The target is FlgN from Gammaproteobacteria, a chaperone that escorts flagellar proteins before their export. Its sequence may be one domain of the protein.

Target sequence: MDNHPKLRERFSRILQRESEATEQLLALLKQEYALLKSTAPAEQLEALNQQKEQQILNVAQAVEAHNRLLRELGLNNNGEETRKLIEQLDGSGLLQQQWQAFLEQVDASQKQNGINGGLLTLSQRQAAQGLDILRGIGENQKSYGPSGESRSHSHSHSLGKA

The binding site lies mostly on target helices. Leucines, isoleucines and valines such as L25, V106, L120 and L134 form greasy patches, and around them sit acidic residues (E32, E53, D132, E139), basic ones (R125, R135, K142) and polar ones (N49, Q110, N113). The binder is a three-helix miniprotein of 84 residues whose long second helix supplies most of the interface.

Starting binder sequence: SPPYMSSREVEEKLERIIRLIRRGSPEDIEEANRLIDEIKRSPNVMLEIMIGRAIEIERLLSYILGLSEEETERRVQAYPRLLE

In silico complex, binder last:
Amino acid sequence: MDNHPKLRERFSRILQRESEATEQLLALLKQEYALLKSTAPAEQLEALNQQKEQQILNVAQAVEAHNRLLRELGLNNNGEETRKLIEQLDGSGLLQQQWQAFLEQVDASQKQNGINGGLLTLSQRQAAQGLDILRGIGENQKSYGPSGESRSHSHSHSLGKA
Amino acid sequence: SPPYMSSREVEEKLERIIRLIRRGSPEDIEEANRLIDEIKRSPNVMLEIMIGRAIEIERLLSYILGLSEEETERRVQAYPRLLE
């Protein structure tokens, strides 16, 4: 590895692309969180999901460039080998800073993605509960019939003035 | 018949269910109940797609972090599965 300046610059660009791509993934996951908490139209969720698909590919492509560099150097594709390569090349601490920024974006993205998965579960449960409520309402309509006389306006009463 | 419904199909069926309940005849309530069962039987395709993307992201990020296949599968299994 005698050509360190060119190798260092190539690695710096790879790490920057990984971090930027993952930062964009995190931004999409935060947008997804906001849409899941709102009554967003289905079209917005569909558009976001297409953006997520593309961004998954963008992150994977950036990571593949990283893996290819390690293979060209005869190194295994793992975090220990990446750390060792940084120690060899990094005179200023820039590569270490770029690598740490990438790992922080990956960790933040994993946490946000888990939160969004929880909201999807809640949405499924709420939909099922809503359907059960609708079924119950319908069965009550059947029980009282079309007469209207059994509707409970005459059975209600107020408790105090509050 | 497809195993999933689109979000529009689910929304349209929900609107119809509400209208049928408002009319309230015994025949309307039976139809509303059939539509409710149909939605429960045919998971929302949007939710399935969104869960699938969440799983893809989990796998990618776990790979980047160097997690084993066993740990990755454990994390993936914690993600929601649509309806039953």
């Amino acid at each position: 590895m005698d050509n360190h300046p060119k190798l260092r610059e190539r690695f710096s660009r790879i790490l920057q692309r990984e971090s930027e791509a993952t930062e964009q993934l995190l931004a999409l996951l935060k947008q997804e969180y906001a849409l899941l908490k709102s009554t967003a139209p289905a079209e917005q969720l569909e558009a976001l999901n297409q953006q997520k698909e593309q961004q998954i590919l963008n992150v994977a492509q950036a990571v593949e460039a990283h893996n290819r560099l390690l293979r060209e150097l005869g190194l295994n594709n793992n975090g220990e080998e990446t750390r060792k390569l940084i120690e060899q090349l990094d005179g200023s601490g820039l590569l270490q800073q770029q690598w740490q920024a990438f790992l922080e974006q990956v960790d933040a993205s994993q946490k946000q993605n888990g939160i969004n998965g929880g909201l999807l579960t809640l949405s499924q449960r709420q939909a099922a509960q809503g359907l059960d409520i609708l079924r119950g309402i319908g069965e009550n309509q059947k029980s009282y019939g079309p007469s209207g006389e059994s509707r409970s306006h005459s059975h209600s009463h107020s408790l105090g003035k509050a | 018949s497809p195993p999933y419904m689109s979000s529009r199909e689910v929304e349209e069926k929900l609107e119809r269910i509400i209208r049928l309940i408002r009319r309230g005849s015994p025949e309307d309530i039976e139809e509303a109940n059939r539509l409710i069962d149909e939605i429960k039987r045919s998971p929302n395709v949007m939710l399935e797609i969104m869960i699938g993307r969440a799983i893809e992201i989990e796998r990618l990020l776990s790979y980047i972090l160097g997690l084993s296949e066993e740990e990755t599968e454990r994390r993936v299994q914690a993600y929601p599965r649509l309806l039953e």

Every structure and outcome here was computed, not measured, so real binding effects could differ from these model predictions. Each candidate was built on the running best, which at first was the starting binder.

## Candidate 1: M50F and A54Q

This candidate carried two helix 2 mutations, M50F and A54Q, and its predicted binding was far weaker. The starting binder stayed the running best. M50 had packed against the target's E32, L36 and L120; F50 packed against L45, N49 and L120 instead. At position 54 the backbone hydrogen bond to N113 survived. Both new side chains are larger than the old ones, which may have strained the fit, but the contacts do not show it, and the two effects cannot be separated.

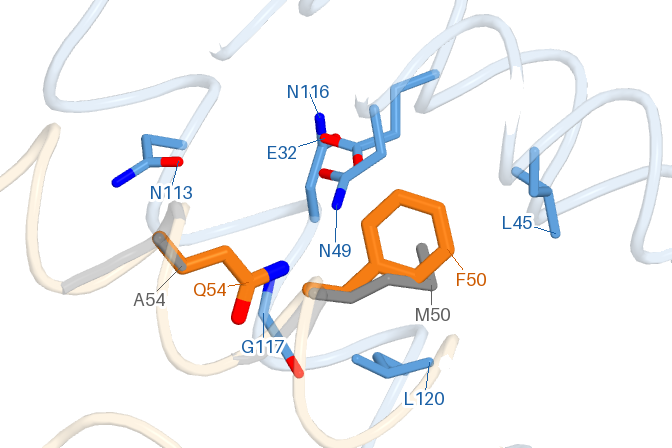
Binder mutations M50F and A54Q, with old side chains in gray, new ones in orange and target residues, including L45, N49, N113 and L120, in blue. In every panel, a dashed line is a polar contact in that particular model; the text counts only contacts that most of the models share.

## Candidate 2: R53K and P80I

With R53K in helix 2 and P80I in helix 3, predicted affinity was about the same, and the starting binder was kept. K53 preserved the salt bridge to the target's E53 and added packing on N49, as might be expected when one positive charge replaces another. P80 had packed on G117, L120 and T121, whereas I80 held no lasting contact with the target.

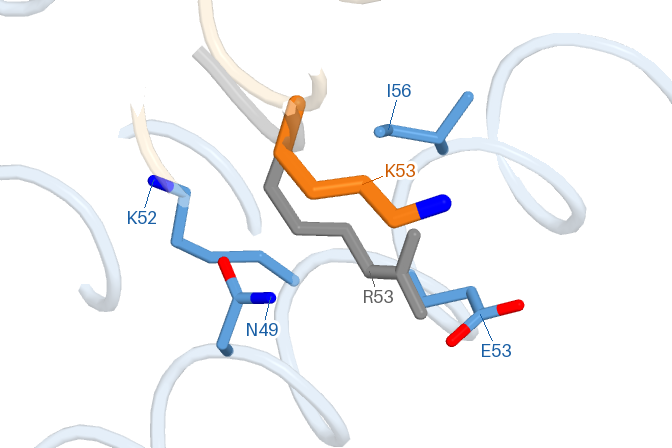
Binder mutation R53K beside target residues N49, K52, E53 and I56.

## Candidate 3: R22E and P43L

R22E in helix 1 and P43L in helix 2 were together predicted to improve binding by a large margin, and this candidate became the running best. Neither original residue had a steady target contact. L43 now packed on A127, while E22 only grazed Q141. The new greasy contact probably helped, though the pose also shifted: the binder's Y4 gained a hydrogen bond to E46, and S7 packed on P41. The pair was not tested apart.

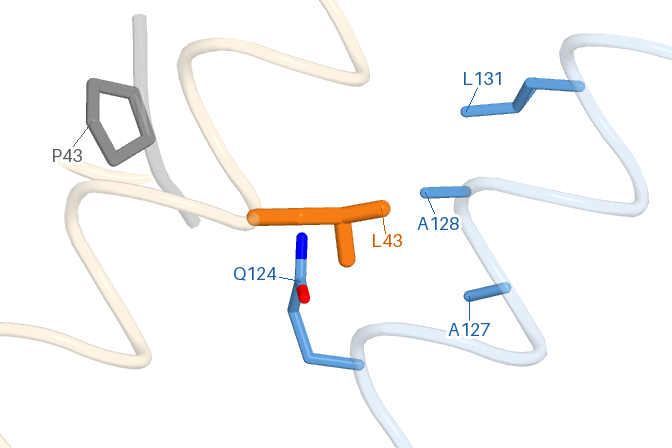
Binder mutation P43L near target residues Q124, A127, A128 and L131, with the old binder laid onto the new pose.

## Candidate 4: N33D, V45A and M46L

Three helix 2 mutations, N33D, V45A and M46L, left predicted binding essentially unchanged, so candidate 3 remained the running best. N33 had hydrogen-bonded to the target's E139. D33 formed a salt bridge with R135 but sat close to E139, so attraction and repulsion may have offset each other. Position 45 had no steady contact before or after, and L46 kept the packing on A42 but lost that on L45.

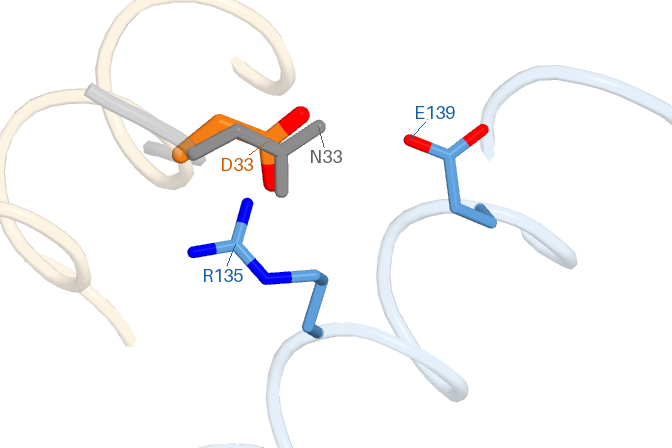
Binder mutation N33D between target residues R135 and E139.

## Candidate 5: N33D and L47A

Here N33D was joined by L47A, also in helix 2, and the score barely moved; the running best stood. D33 again exchanged the hydrogen bond to E139 for a salt bridge with R135. L47 had packed on L120 and Q124, and the smaller A47 kept only Q124. That loss of greasy surface carried no clear predicted penalty in this pairing.

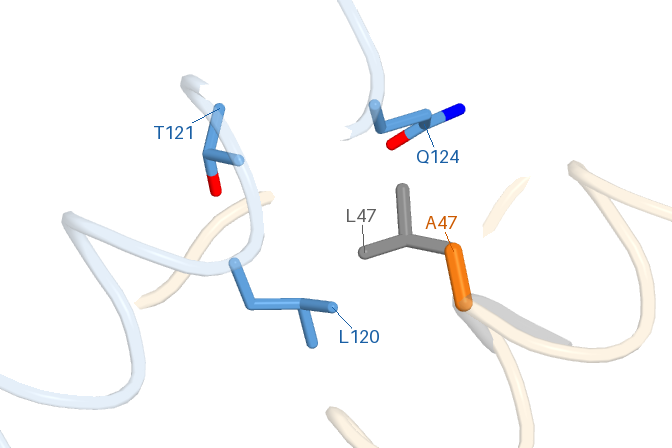
Binder mutation L47A near target residues L120, T121 and Q124.

## Candidate 6: N33D, N44R and L47A

Adding N44R to N33D and L47A gave a candidate again level with the running best, which was retained. N44 had hydrogen-bonded to Q124, but R44 made only slight contact with it. D33 and A47 behaved as in candidate 5. Elsewhere, the binder's I17 packed on L134 and L82 on T121, gains that may have balanced the lost hydrogen bond.

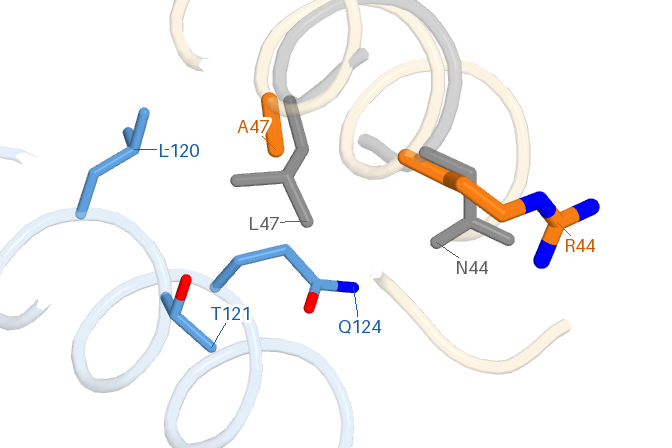
Binder mutations L47A and N44R near target residues L120, T121 and Q124.

## Candidate 7: S25T, I36Q and E58K

S25T, in a loop, together with I36Q and E58K in helix 2, was predicted to impair binding, and the running best was unchanged. I36 had packed on L131, L134 and R135; Q36 lost L131, plausibly because a polar side chain suits that greasy surface less well. E58 had both hydrogen-bonded to and packed on Q110, while K58 touched it only lightly. T25, like S25, had no steady contact. The blame cannot be divided between positions 36 and 58.

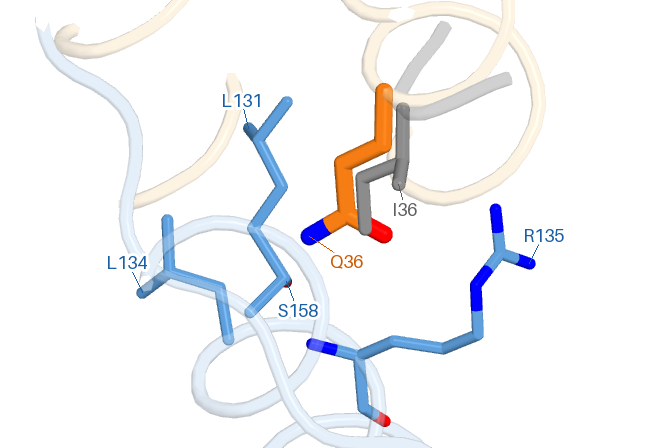
Binder mutation I36Q near target residues L131, L134, R135 and S158.

## Candidate 8: R53E, R75Q and L82Y

R53E in helix 2, with R75Q and L82Y in helix 3, made little difference to predicted affinity, and candidate 3 stayed in place. R53 had bridged to the target's E53. E53 on the binder placed like charges close together, yet it gained hydrogen bonds to N49 and to the target residue's backbone, which may have compensated. Q75 lost a hydrogen bond to Q110, and Y82 brushed R125.

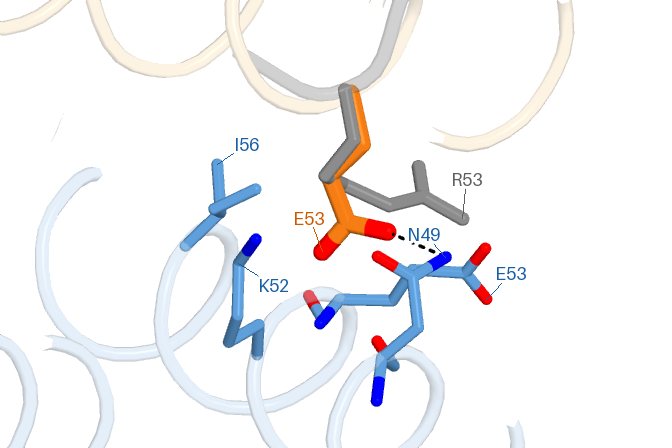
Binder mutation R53E near target residues N49, K52, E53 and I56.

## Candidate 9: L61A, Y63E and L67R

L61A and Y63E in helix 2, plus L67R in the loop after it, produced no real change in predicted binding, and the running best was kept. L61 had packed on V106, S109 and Q110; the smaller A61 reached only Q110. Y63 had hydrogen-bonded to N67, a contact E63 did not replace. R67, however, gained a hydrogen bond to Q110, which might have offset part of the loss.

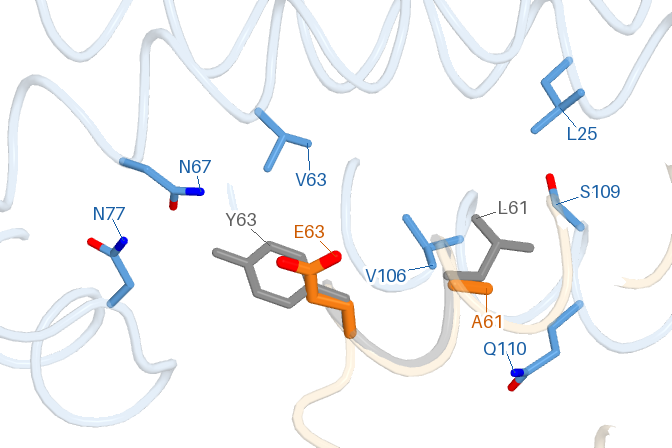
Binder mutations L61A and Y63E near target residues that include N67, V106, S109 and Q110.

## Candidate 10: P2S, M46Q and L65K

P2S in the N-terminal loop, with M46Q and L65K in helix 2, scored on a par with the running best and did not displace it. S2 lost the packing on E46, and Q46 made only faint contact with A42 and L45. K65 kept L65's packing on V106 and added a salt bridge with D107 and a hydrogen bond to Q110. These polar gains may have balanced the losses.

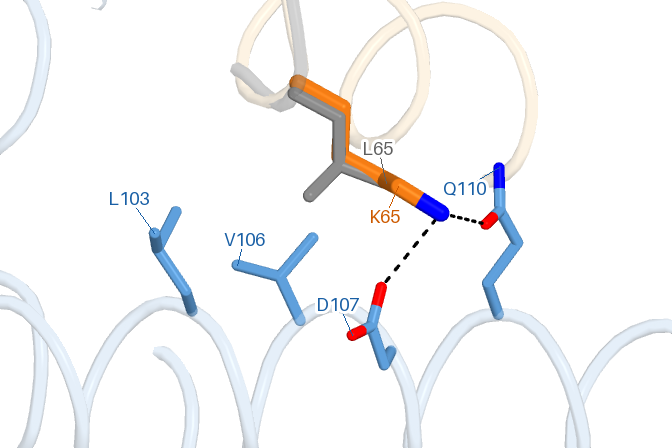
Binder mutation L65K near target residues L103, V106, D107 and Q110.

## Candidate 11: N33D, L47A and P80I

N33D and L47A in helix 2, combined with P80I in helix 3, gave stronger predicted binding, and this candidate became the running best. D33 bridged to R135 while staying near E139, and A47 had only light contact with L120 and Q124. P80 had packed on T121; I80 held no steady contact. Candidate 5, with the first two mutations alone, had merely matched the same running best, so P80I appears to matter in this setting. Its own contacts do not explain why, although neighbouring Y79 gained a hydrogen bond to the backbone of G114 and L82 packed on G117.

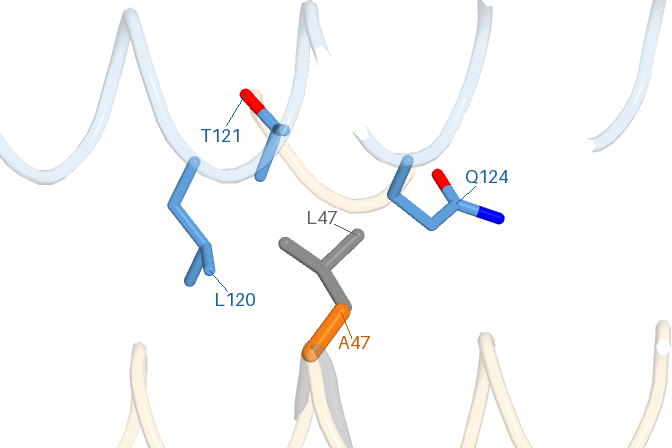
Binder mutation L47A near target residues L120, T121 and Q124.

## Candidate 12: P26H, M50E and R53Q

P26H, M50E and R53Q, all in helix 2, yielded roughly equal predicted affinity, leaving candidate 11 as the running best. H26 packed on K142. E50 kept contact with L120 and hydrogen-bonded to N49, but lay near the like-charged E32. Q53 gave up the salt bridge to the target's E53 and hydrogen-bonded to K52 and E53 instead, a polar exchange that may have softened the loss.

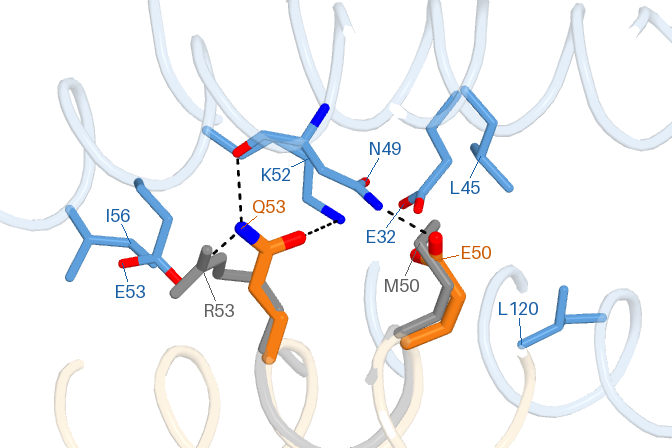
Binder mutations R53Q and M50E near target residues that include E32, N49, K52, E53 and L120.

## Candidate 13: R23Q, G24P and M50F

R23Q in helix 1, G24P in the following loop and M50F in helix 2 were together neither better nor worse by the score, so the running best held. F50 kept M50's packing on N49 and L120 and added L45, as a large greasy ring can. P24 packed on Q141, and Q23 only skimmed P146. Since M50F was tolerated here, it is less likely to account alone for candidate 1's large loss.

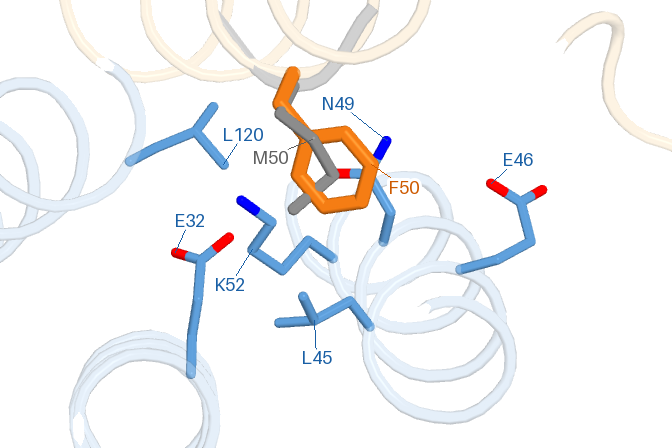
Binder mutation M50F near target residues that include L45, N49 and L120.

## Candidate 14: I21L and R23Q

Two helix 1 mutations, I21L and R23Q, had no appreciable predicted effect, and the running best was retained. I21 had packed on L134, I137 and G138. L21, similar in size and greasiness, held on to L134 and made a backbone hydrogen bond to Q141. Position 23 had no steady contact in either version.

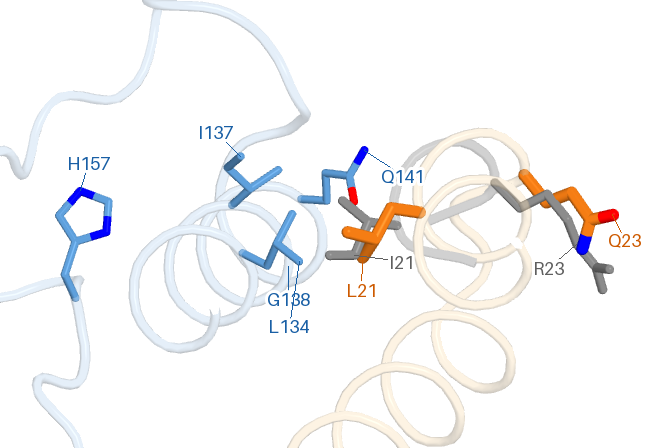
Binder mutations I21L and R23Q near target residues that include L134, I137, G138 and Q141.

## Candidate 15: L14E, I18K and E58F

L14E and I18K in helix 1, with E58F in helix 2, were inferior by the score, and candidate 11 stayed ahead. E14 lost L14's slight contact with L134, while K18 packed on that residue. F58 still packed on Q110 but replaced E58's hydrogen bond with one from its backbone. Losing the polar side chain there may have hurt, but the three mutations were not separated.

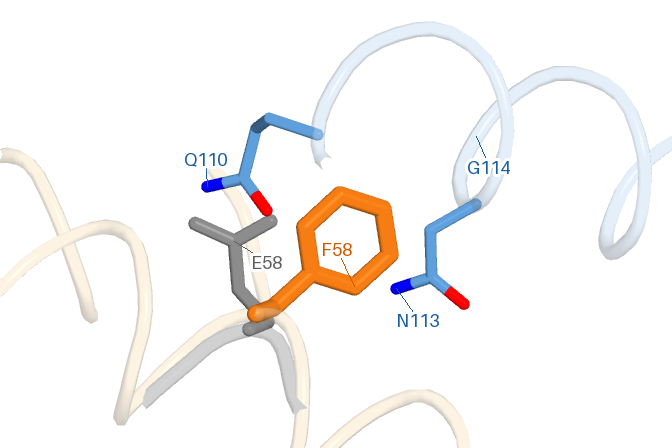
Binder mutation E58F near target residues Q110, N113 and G114.

## Candidate 16: L14I, I21A and I51R

L14I and I21A in helix 1, with I51R in helix 2, were predicted to impair binding severely, and the running best was not replaced. A21 lost I21's packing on L134, I137 and G138. R51 lost I51's packing on G117, L120 and T121, gaining only a hydrogen bond to Q124. Shrinking one greasy side chain and charging another probably weakened the interface, though the share of each is unknown.

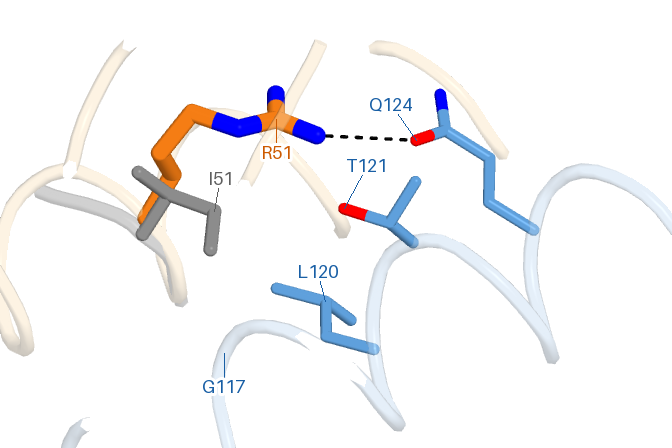
Binder mutation I51R near target residues G117, L120, T121 and Q124.

## The best design and its lessons

The overall best was candidate 11, predicted to bind far more strongly than the starting binder. It carries R22E, N33D, P43L, L47A and P80I.

Final binder sequence: SPPYMSSREVEEKLERIIRLIERGSPEDIEEADRLIDEIKRSLNVMAEIMIGRAIEIERLLSYILGLSEEETERRVQAYIRLLE

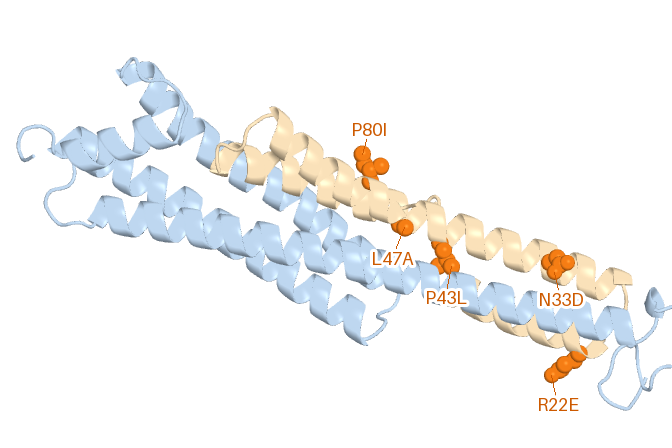
The whole final complex, with the target in pale blue, the binder in pale orange and the side chains that differ from the start as orange spheres.

The predictions favor a long central helix that keeps greasy side chains on the target's greasy patches. I21 and I36 face the region around L131 and L134, I51 meets L120, and I57, L60 and I64 reach I56, V59 and V106. At position 21 leucine was tolerated, but alanine appeared in a heavily losing set. Arginine at 51 was in that same set, so large greasy residues are the safer choice at both positions. L43, which packs on A127, came with a large predicted gain, shared with R22E.

Charge should be matched locally. D33 and D37 suit R135, and K40 suits D132. Position 53 is forgiving: lysine, glutamate and glutamine all held level in their combinations. Position 50 accepted glutamate, and phenylalanine in one of two settings.

E58, which bonds to Q110, is best left alone, since both sets that replaced it lost. A54 is also best kept small, though glutamine there was tried only once, beside M50F. Not every lost contact is costly: L47A and P80I both reduced direct packing, yet both belong to the best design.